The starting design was a 73-residue minibinder that laid its third and fourth helices against the β-strands of a bacterial cupin domain-containing protein.

Target sequence: MKHAHFPDVDGIDALALGLQGAEKMKVKLLSENSVCLELEPGGSSPDHNHEDKERLVVMSGAGEFKTHEGRRPLQPCDFIEFEADEQHQIINTGDEPLVLMCFRNQQ

Starting binder sequence: GKTVNMKKLLKKNFSPEEMALFEEEMDLGEFDGSDEDSMELAMAMAKVIKKNPKLKDKSFDFFMDFHDKAMAQ

Here is the predicted structure of the unmutated complex.
Amino acid sequence: MKHAHFPDVDGIDALALGLQGAEKMKVKLLSENSVCLELEPGGSSPDHNHEDKERLVVMSGAGEFKTHEGRRPLQPCDFIEFEADEQHQIINTGDEPLVLMCFRNQQ
Amino acid sequence: GKTVNMKKLLKKNFSPEEMALFEEEMDLGEFDGSDEDSMELAMAMAKVIKKNPKLKDKSFDFFMDFHDKAMAQ
């Protein structure tokens, strides 16, 4: 049996996980294939690409995502899907924590 | 993986008033650990949290519990 309480889940600094270029970003493990990303105001993910498709849901806060096509706003209840090898970055342009759920499929 | 009866799981974890918030945002039926069902739950959570920010931590707890059950043998 496994039991966890989300407030007790420690946020791991994204840089400690090897996410070079991340700023003011923490990662909280939720399950084997999902995490919660928390960005402080002014924080950002790396500006990068990777082989895995990435799916995100904005849970709270506000910000932008950036791709080769430009910058687009993010708000709660938005769904975002980045394709394999698509350059992208998440940026907290707001005054509150930006919280996202991220789902990874290694296939 | 297993299917999970979402109505029963919500009743176990939330008060009637809180459960009603989830009932407004998603259909209650059999969910499994697939990306599609996990995303449907995540979207409902986002809508509930938007209306009731105090439910954020409890909703994440619920998601973790759902996945533990959906991934059980």
């Amino acid at each position: 049996m496994k039991h966890a309480h989300f407030p007790d889940v420690d946020g791991i600094d994204a840089l400690a996980l090897g996410l070079q270029g991340a700023e003011k970003m923490k990662v909280k493990l939720l399950s084997e294939n999902s995490v919660c990303l928390e960005l402080e105001p002014g924080g950002s993910s790396p500006d990068h690409n990777h082989e895995d498709k990435e799916r995100l849901v904005v849970m709270s806060g506000a910000g932008e995502f950036k791709t080769h096509e430009g910058r687009r706003p993010l708000q709660p209840c938005d769904f975002i899907e980045f394709e394999a090898d698509e350059q992208h970055q998440i940026i907290n342009t707001g005054d509150e924590p930006l919280v996202l759920m991220c789902f990874r499929n290694q296939q | 993986g297993k299917t999970v009866n979402m109505k029963k799981l919500l009743k176990k974890n939330f008060s009637p008033e809180e459960m009603a918030l989830f009932e407004e945002e998603m259909d209650l039926g059999e969910f499994d650990g697939s990306d599609e069902d996990s995303m449907e739950l995540a979207m409902a959570m986002a809508k509930v949290i938007k209306k009731n920010p105090k439910l954020k931590d409890k909703s994440f707890d619920f998601f973790m519990d759902f996945h533990d059950k959906a991934m059980a043998q």

On binder helix 3, Met39, Ala42, Met43, Met45 and Ala46 covered a hydrophobic patch formed by target Val57, Met59, Cys77, Phe79, Met101 and Phe103. Binder Asp35 made a salt bridge with target Arg55 and a hydrogen bond to target Asn105. On helix 4, binder Phe60 nestled among target Phe6, Leu30, Cys36, Met59 and Met101, while binder Asp61 hydrogen-bonded to the target's His5 and Phe6 backbone.

All structures and binding effects here are computed, not measured, and may be mistaken. Each variant introduced substitutions into the best binder so far, called the incumbent.

## Variant 1

Changing serine 38 to methionine and phenylalanine 63 to methionine was predicted to diminish binding sharply. Binder Ser38 had grazed target Phe103, while binder Phe63 had rested on target Met101 and Phe103. The variant could not be placed reliably, so crowding at 38 and loss of the ring at 63 were only possible causes.

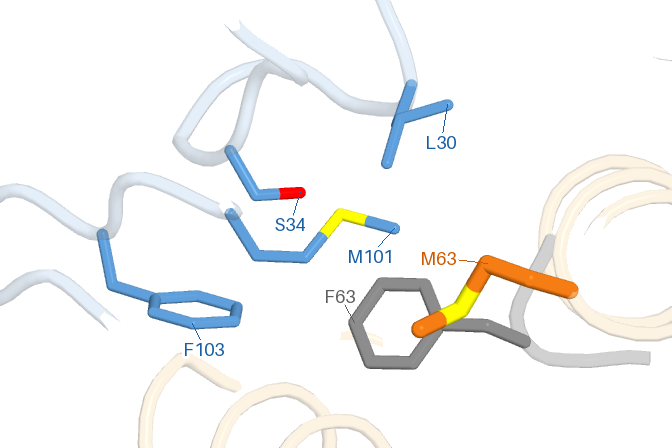
Phenylalanine 63 to methionine near target Met101 and Phe103, with the old side chain gray, the new one orange and target residues blue. These views use one predicted model apiece and draw its polar contacts as dashes; the discussion ignores those that don't recur across predictions.

## Variant 2

With alanine 46 to glutamate and phenylalanine 60 to isoleucine, the design was far inferior by the score. No dependable structure of the complex emerged. Binder Ala46 had sat against target Met59 and Cys77, where a charge would probably be costly to bury, and isoleucine may have underfilled the ring's pocket.

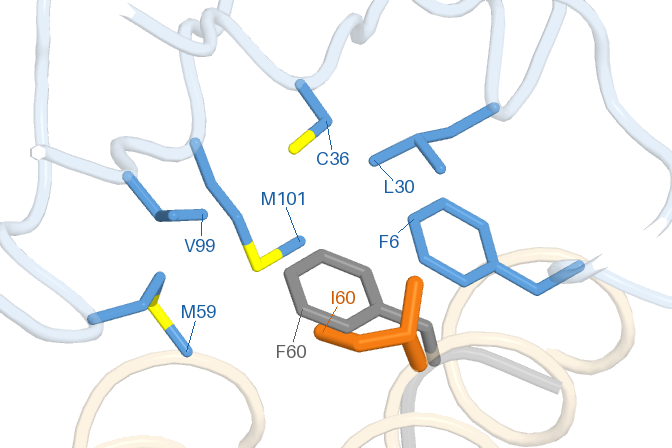
Phenylalanine 60 to isoleucine, laid onto the earlier design's pose, among target Phe6, Leu30, Met59 and Met101.

## Variant 3

Lysine 47 to tryptophan and aspartate 61 to tyrosine were expected to hurt badly. Binder Lys47 had touched target Cys77, and binder Asp61 had hydrogen-bonded near the target's N-terminus. Bulky aromatics may have suited these sites poorly, but the variant's placement was too uncertain to tell.

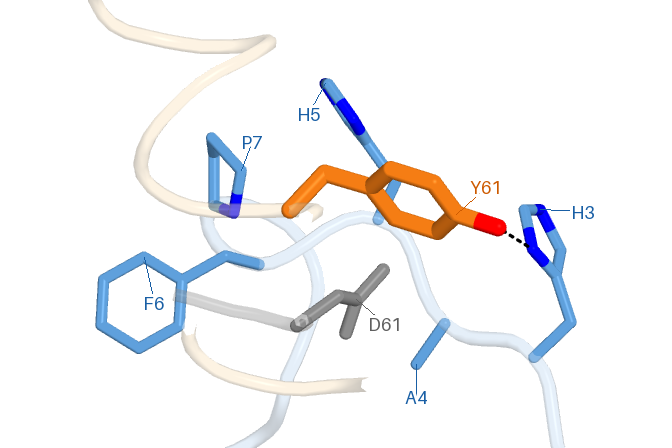
Aspartate 61 to tyrosine beside target His5 and Phe6.

## Variant 4

Lysine 56 to leucine with histidine 67 to glutamine was predicted to boost binding, and this variant became the incumbent. Both substitutions lay on helix 4. The lysine had brushed target Ser60 and Val99, whereas leucine brushed target Phe6 and Ser60; glutamine kept histidine's contact with target Ser31.

Elsewhere, binder Asp35, Asp57 and Phe60 gained packing against target Arg55, Phe6 and Val99, respectively, while binder Met39 lost target Val57. The benefit may have come from a subtle reseating of the helices, attributable to neither substitution alone.

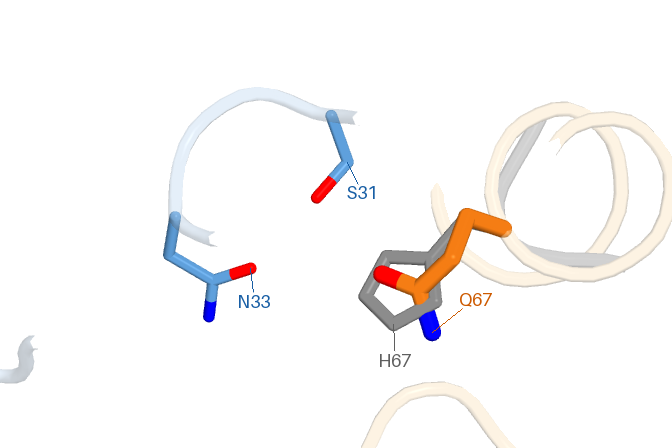
Histidine 67 to glutamine near target Ser31 and Asn33.

## Variant 5

A steep drop in binding was predicted for aspartate 61 to leucine plus phenylalanine 63 to isoleucine. The new contacts could not be established. Leucine's side chain cannot make aspartate's hydrogen bonds, and branched isoleucine probably could not cover target Leu30, Met101 and Phe103 as the flat ring had.

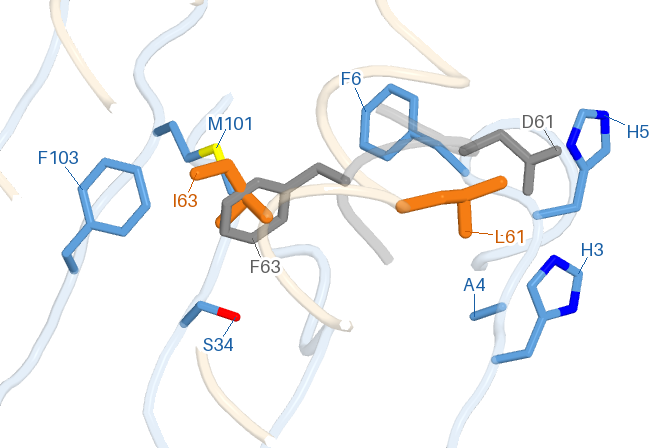
Aspartate 61 to leucine and phenylalanine 63 to isoleucine, with target His5, Phe6, Met101 and Phe103.

## Variant 6

Methionine 43 to valine and phenylalanine 60 to leucine made the design inferior by the score. Binder Met43 had reached target Val57 and Phe79, but the shorter valine only grazed the former. Binder Leu60 retained just target Met101 from the ring's pocket. Both replacements were hydrophobic, suggesting that reach and shape also mattered.

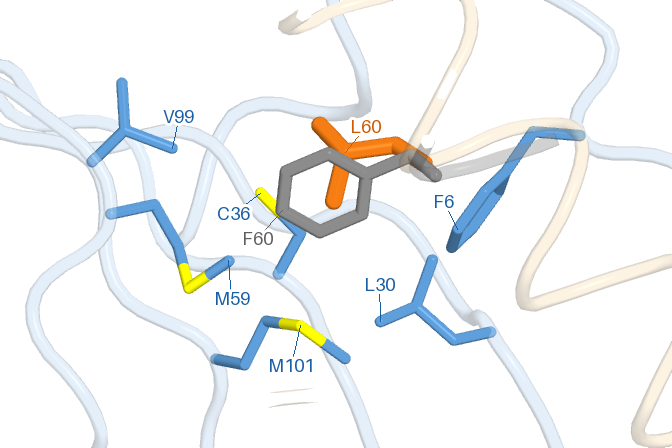
Phenylalanine 60 to leucine among target Phe6, Leu30, Cys36 and Met101.

## Variant 7

The pairing of aspartate 61 to glycine and glutamine 67 to valine was expected to hurt. Valine still leaned on target Ser31, but glycine merely skimmed target Phe6, and the hydrogen bonds at 61 vanished. That loss, along with glycine's tendency to loosen helices, offered a plausible explanation.

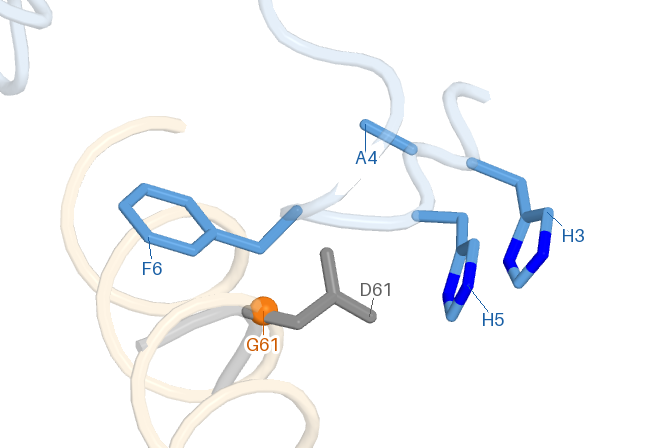
Aspartate 61 to glycine beside target His5 and Phe6.

## Variant 8

With leucine 10 to alanine and aspartate 35 to glutamate, the design was superior by the score and became the incumbent, keeping Leu56 and Gln67 as well. Position 10, on helix 1, had no lasting target contact before or after.

Binder Glu35 preserved the salt bridge with target Arg55 and hydrogen-bonded to target Asn105, a bond seen at the start but not in variant 4. Binder Phe63 also gained contact with target Ser34, although some packing was lost elsewhere. Glutamate's extra reach may have helped, but an indirect effect of binder Ala10 could not be excluded.

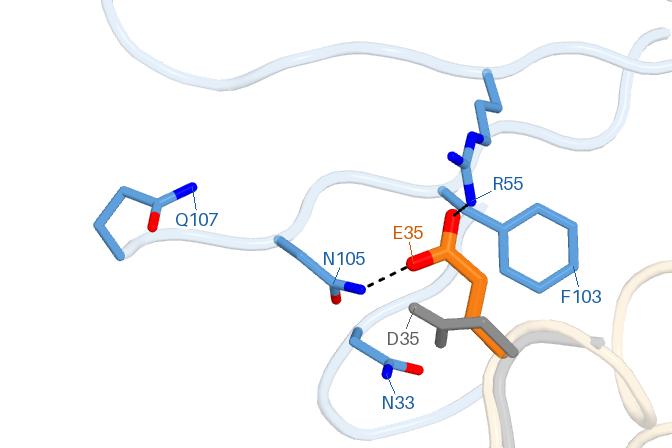
Aspartate 35 to glutamate near target Arg55 and Asn105.

## Variant 9

Lysine 50 to aspartate and glutamine 67 to asparagine were predicted to diminish binding greatly. In the incumbent, binder Gln67 hydrogen-bonded to target Ser31; the shorter asparagine touched it without that bond. Binder Asp50 kept lysine's contact with target Cys77 and added target Pro76, but may have brought an unwelcome charge close to these nonpolar residues.

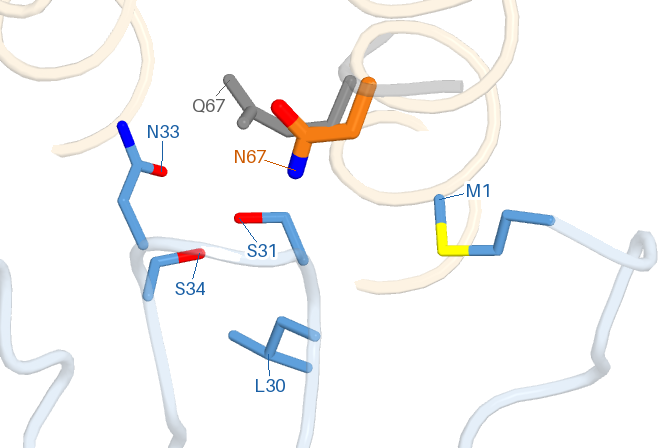
Glutamine 67 to asparagine near target Ser31, Asn33 and Ser34.

## Variant 10

Serine 38 to phenylalanine, combined with glutamine 67 to methionine, was expected to hurt severely. The binder had no trustworthy position on the target. A ring may have been too large for serine's place against target Phe103, and methionine lacked the amide that had bonded to target Ser31.

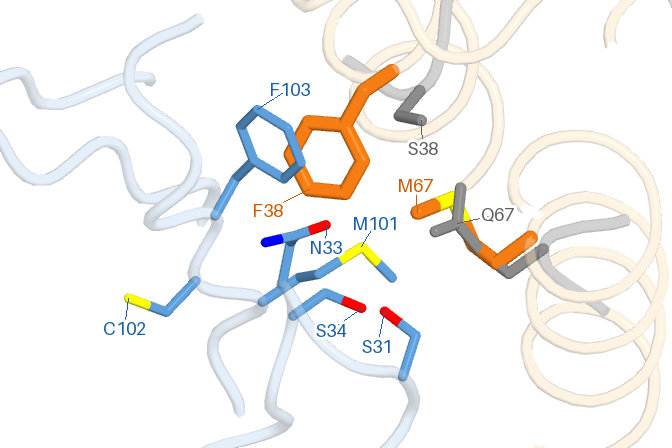
Glutamine 67 to methionine and serine 38 to phenylalanine, with target Ser31 and Phe103.

## Variant 11

Changing phenylalanine 60 to alanine and aspartate 61 to histidine left the design far inferior by the score. How it sat remained unresolved. Removing both the pocket-filling ring and the neighboring hydrogen-bonding carboxylate probably deprived helix 4 of its main anchors.

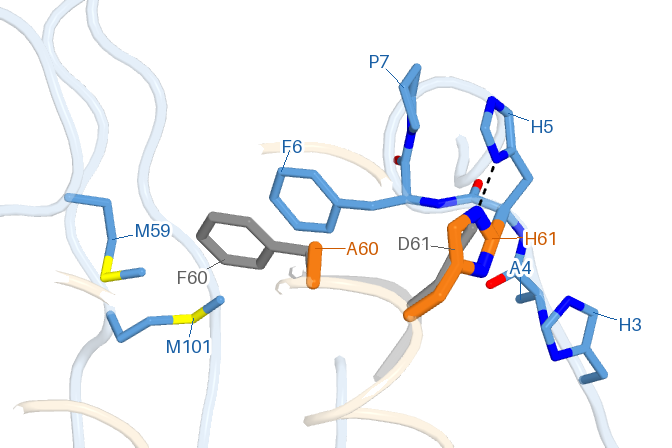
Phenylalanine 60 to alanine and aspartate 61 to histidine, with target His5, Phe6, Met59 and Met101.

## Variant 12

Predicted binding diminished markedly with glutamate 35 to glutamine and serine 38 to phenylalanine. Neutral glutamine lost the salt bridge to target Arg55 and the hydrogen bond to target Asn105. Despite its size, binder Phe38 only brushed target Phe103, and binder Ala42 lost target Met101. Lost charge pairing, displacement by the ring, or both could have been responsible.

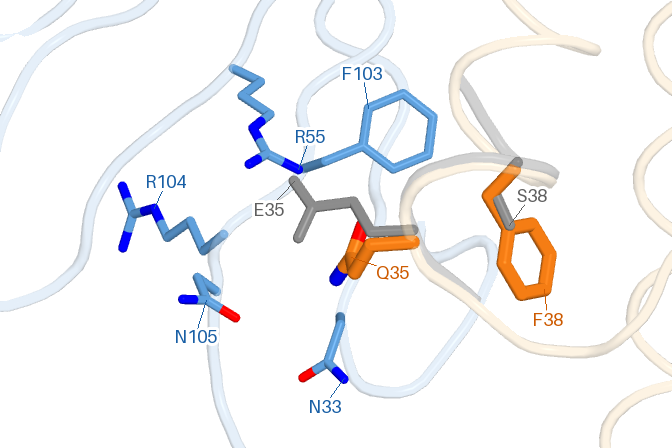
Glutamate 35 to glutamine and serine 38 to phenylalanine, with target Arg55, Phe103 and Asn105.

## Variant 13

Aspartate 57 to glutamate with phenylalanine 60 to leucine was expected to hurt. Binder Asp57 had rested on target Pro7, whereas glutamate found no stable partner. Binder Leu60 reached only target Leu30 and Met101. As in variant 6, leucine seemed too small for the pocket, though neither variant tested it alone.

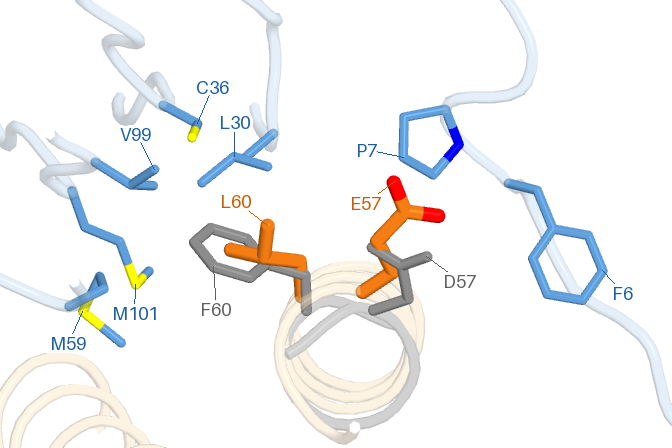
Phenylalanine 60 to leucine and aspartate 57 to glutamate, with target Pro7, Leu30 and Met101.

## Variant 14

The design carrying methionine 43 to tyrosine and glutamine 67 to glutamate was far inferior by the score. Tyrosine kept contact with target Val57 and added target Phe79, while glutamate preserved the hydrogen bond to target Ser31. The contacts did not explain the result; partly burying a hydroxyl or a new charge may have carried a cost.

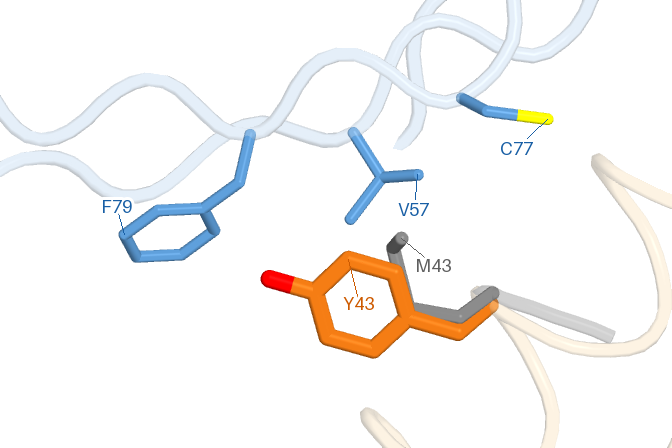
Methionine 43 to tyrosine near target Val57, Cys77 and Phe79.

## Variant 15

Methionine 45 to glycine and lysine 47 to glutamate were predicted to diminish binding drastically. No clear arrangement of the complex was found. Glycine removed the side chain that had covered target Met59 and Met101 and may have weakened helix 3, while glutamate reversed the charge beside target Cys77.

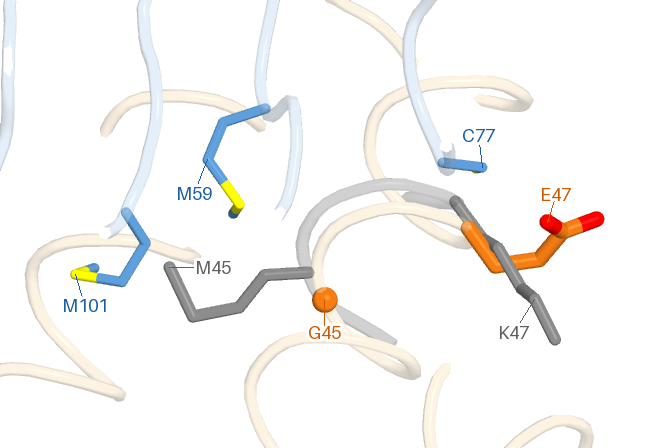
Methionine 45 to glycine and lysine 47 to glutamate, with target Met59, Cys77 and Met101.

## Variant 16

Together, glutamate 35 to aspartate and aspartate 57 to lysine were expected to hurt greatly. They shortened the partner of target Arg55 and reversed the charge beside target Pro7, and the complex could not be modelled with confidence. Earlier incumbents had tolerated binder Asp35, which cast suspicion on the lysine without isolating its effect.

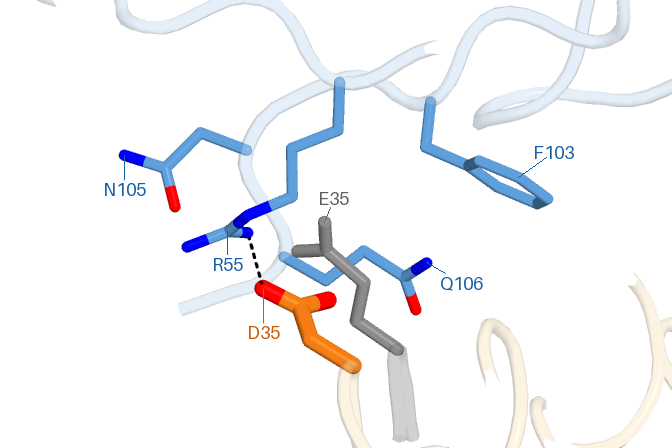
Glutamate 35 to aspartate near target Arg55 and Asn105.

## Variant 17

Serine 38 to phenylalanine and methionine 43 to leucine gave a design far inferior by the score. Leucine maintained contact with target Val57, but the new ring only skimmed target Phe103, where serine had packed. Binder Ala42 again lost target Met101, as in variant 12, suggesting that bulk at 38 nudged helix 3 away.

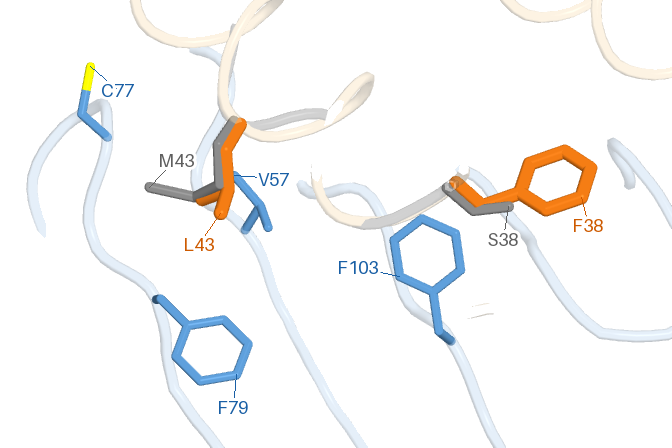
Methionine 43 to leucine and serine 38 to phenylalanine, with target Val57, Phe79 and Phe103.

## The resulting design and its lessons

Variant 8 was the best overall, far superior to the start by the score. It carried leucine 10 to alanine, aspartate 35 to glutamate, lysine 56 to leucine and histidine 67 to glutamine.

Final binder sequence: GKTVNMKKLAKKNFSPEEMALFEEEMDLGEFDGSEEDSMELAMAMAKVIKKNPKLLDKSFDFFMDFQDKAMAQ

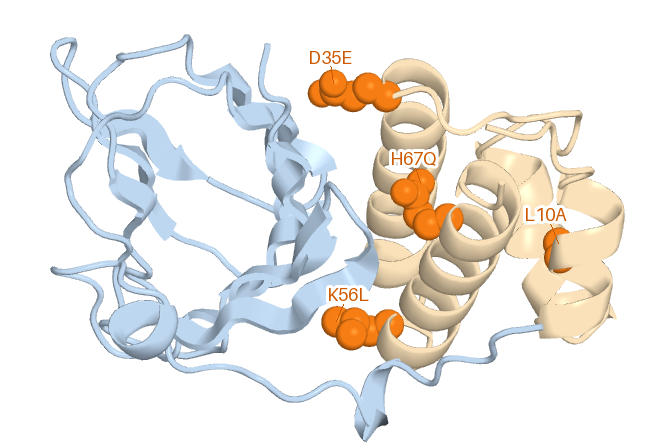
The final complex, with the target pale blue, the binder pale orange and side chains that differ from the start as orange spheres.

Because substitutions came in pairs, preferences at single positions remained inferences. The predictions favored a hydrophobic center over the target's strands: binder phenylalanines at 60 and 63, methionines at 39, 43, 45 and 64, and small residues at 38, 42 and 46. Of these, 39, 42 and 64 were never varied.

Around that center, they favored polar side chains of suitable length and charge: binder Glu35 for target Arg55 and Asn105, binder Asp61 for the target's His5 and Phe6 backbone, and binder Gln67 for target Ser31. They disfavored binders that shrank Phe60, put bulk at 38, neutralized 35, replaced Asp61, introduced glycine into the contact helices, or placed acidic residues at 46, 47 or 50 beside target Cys77.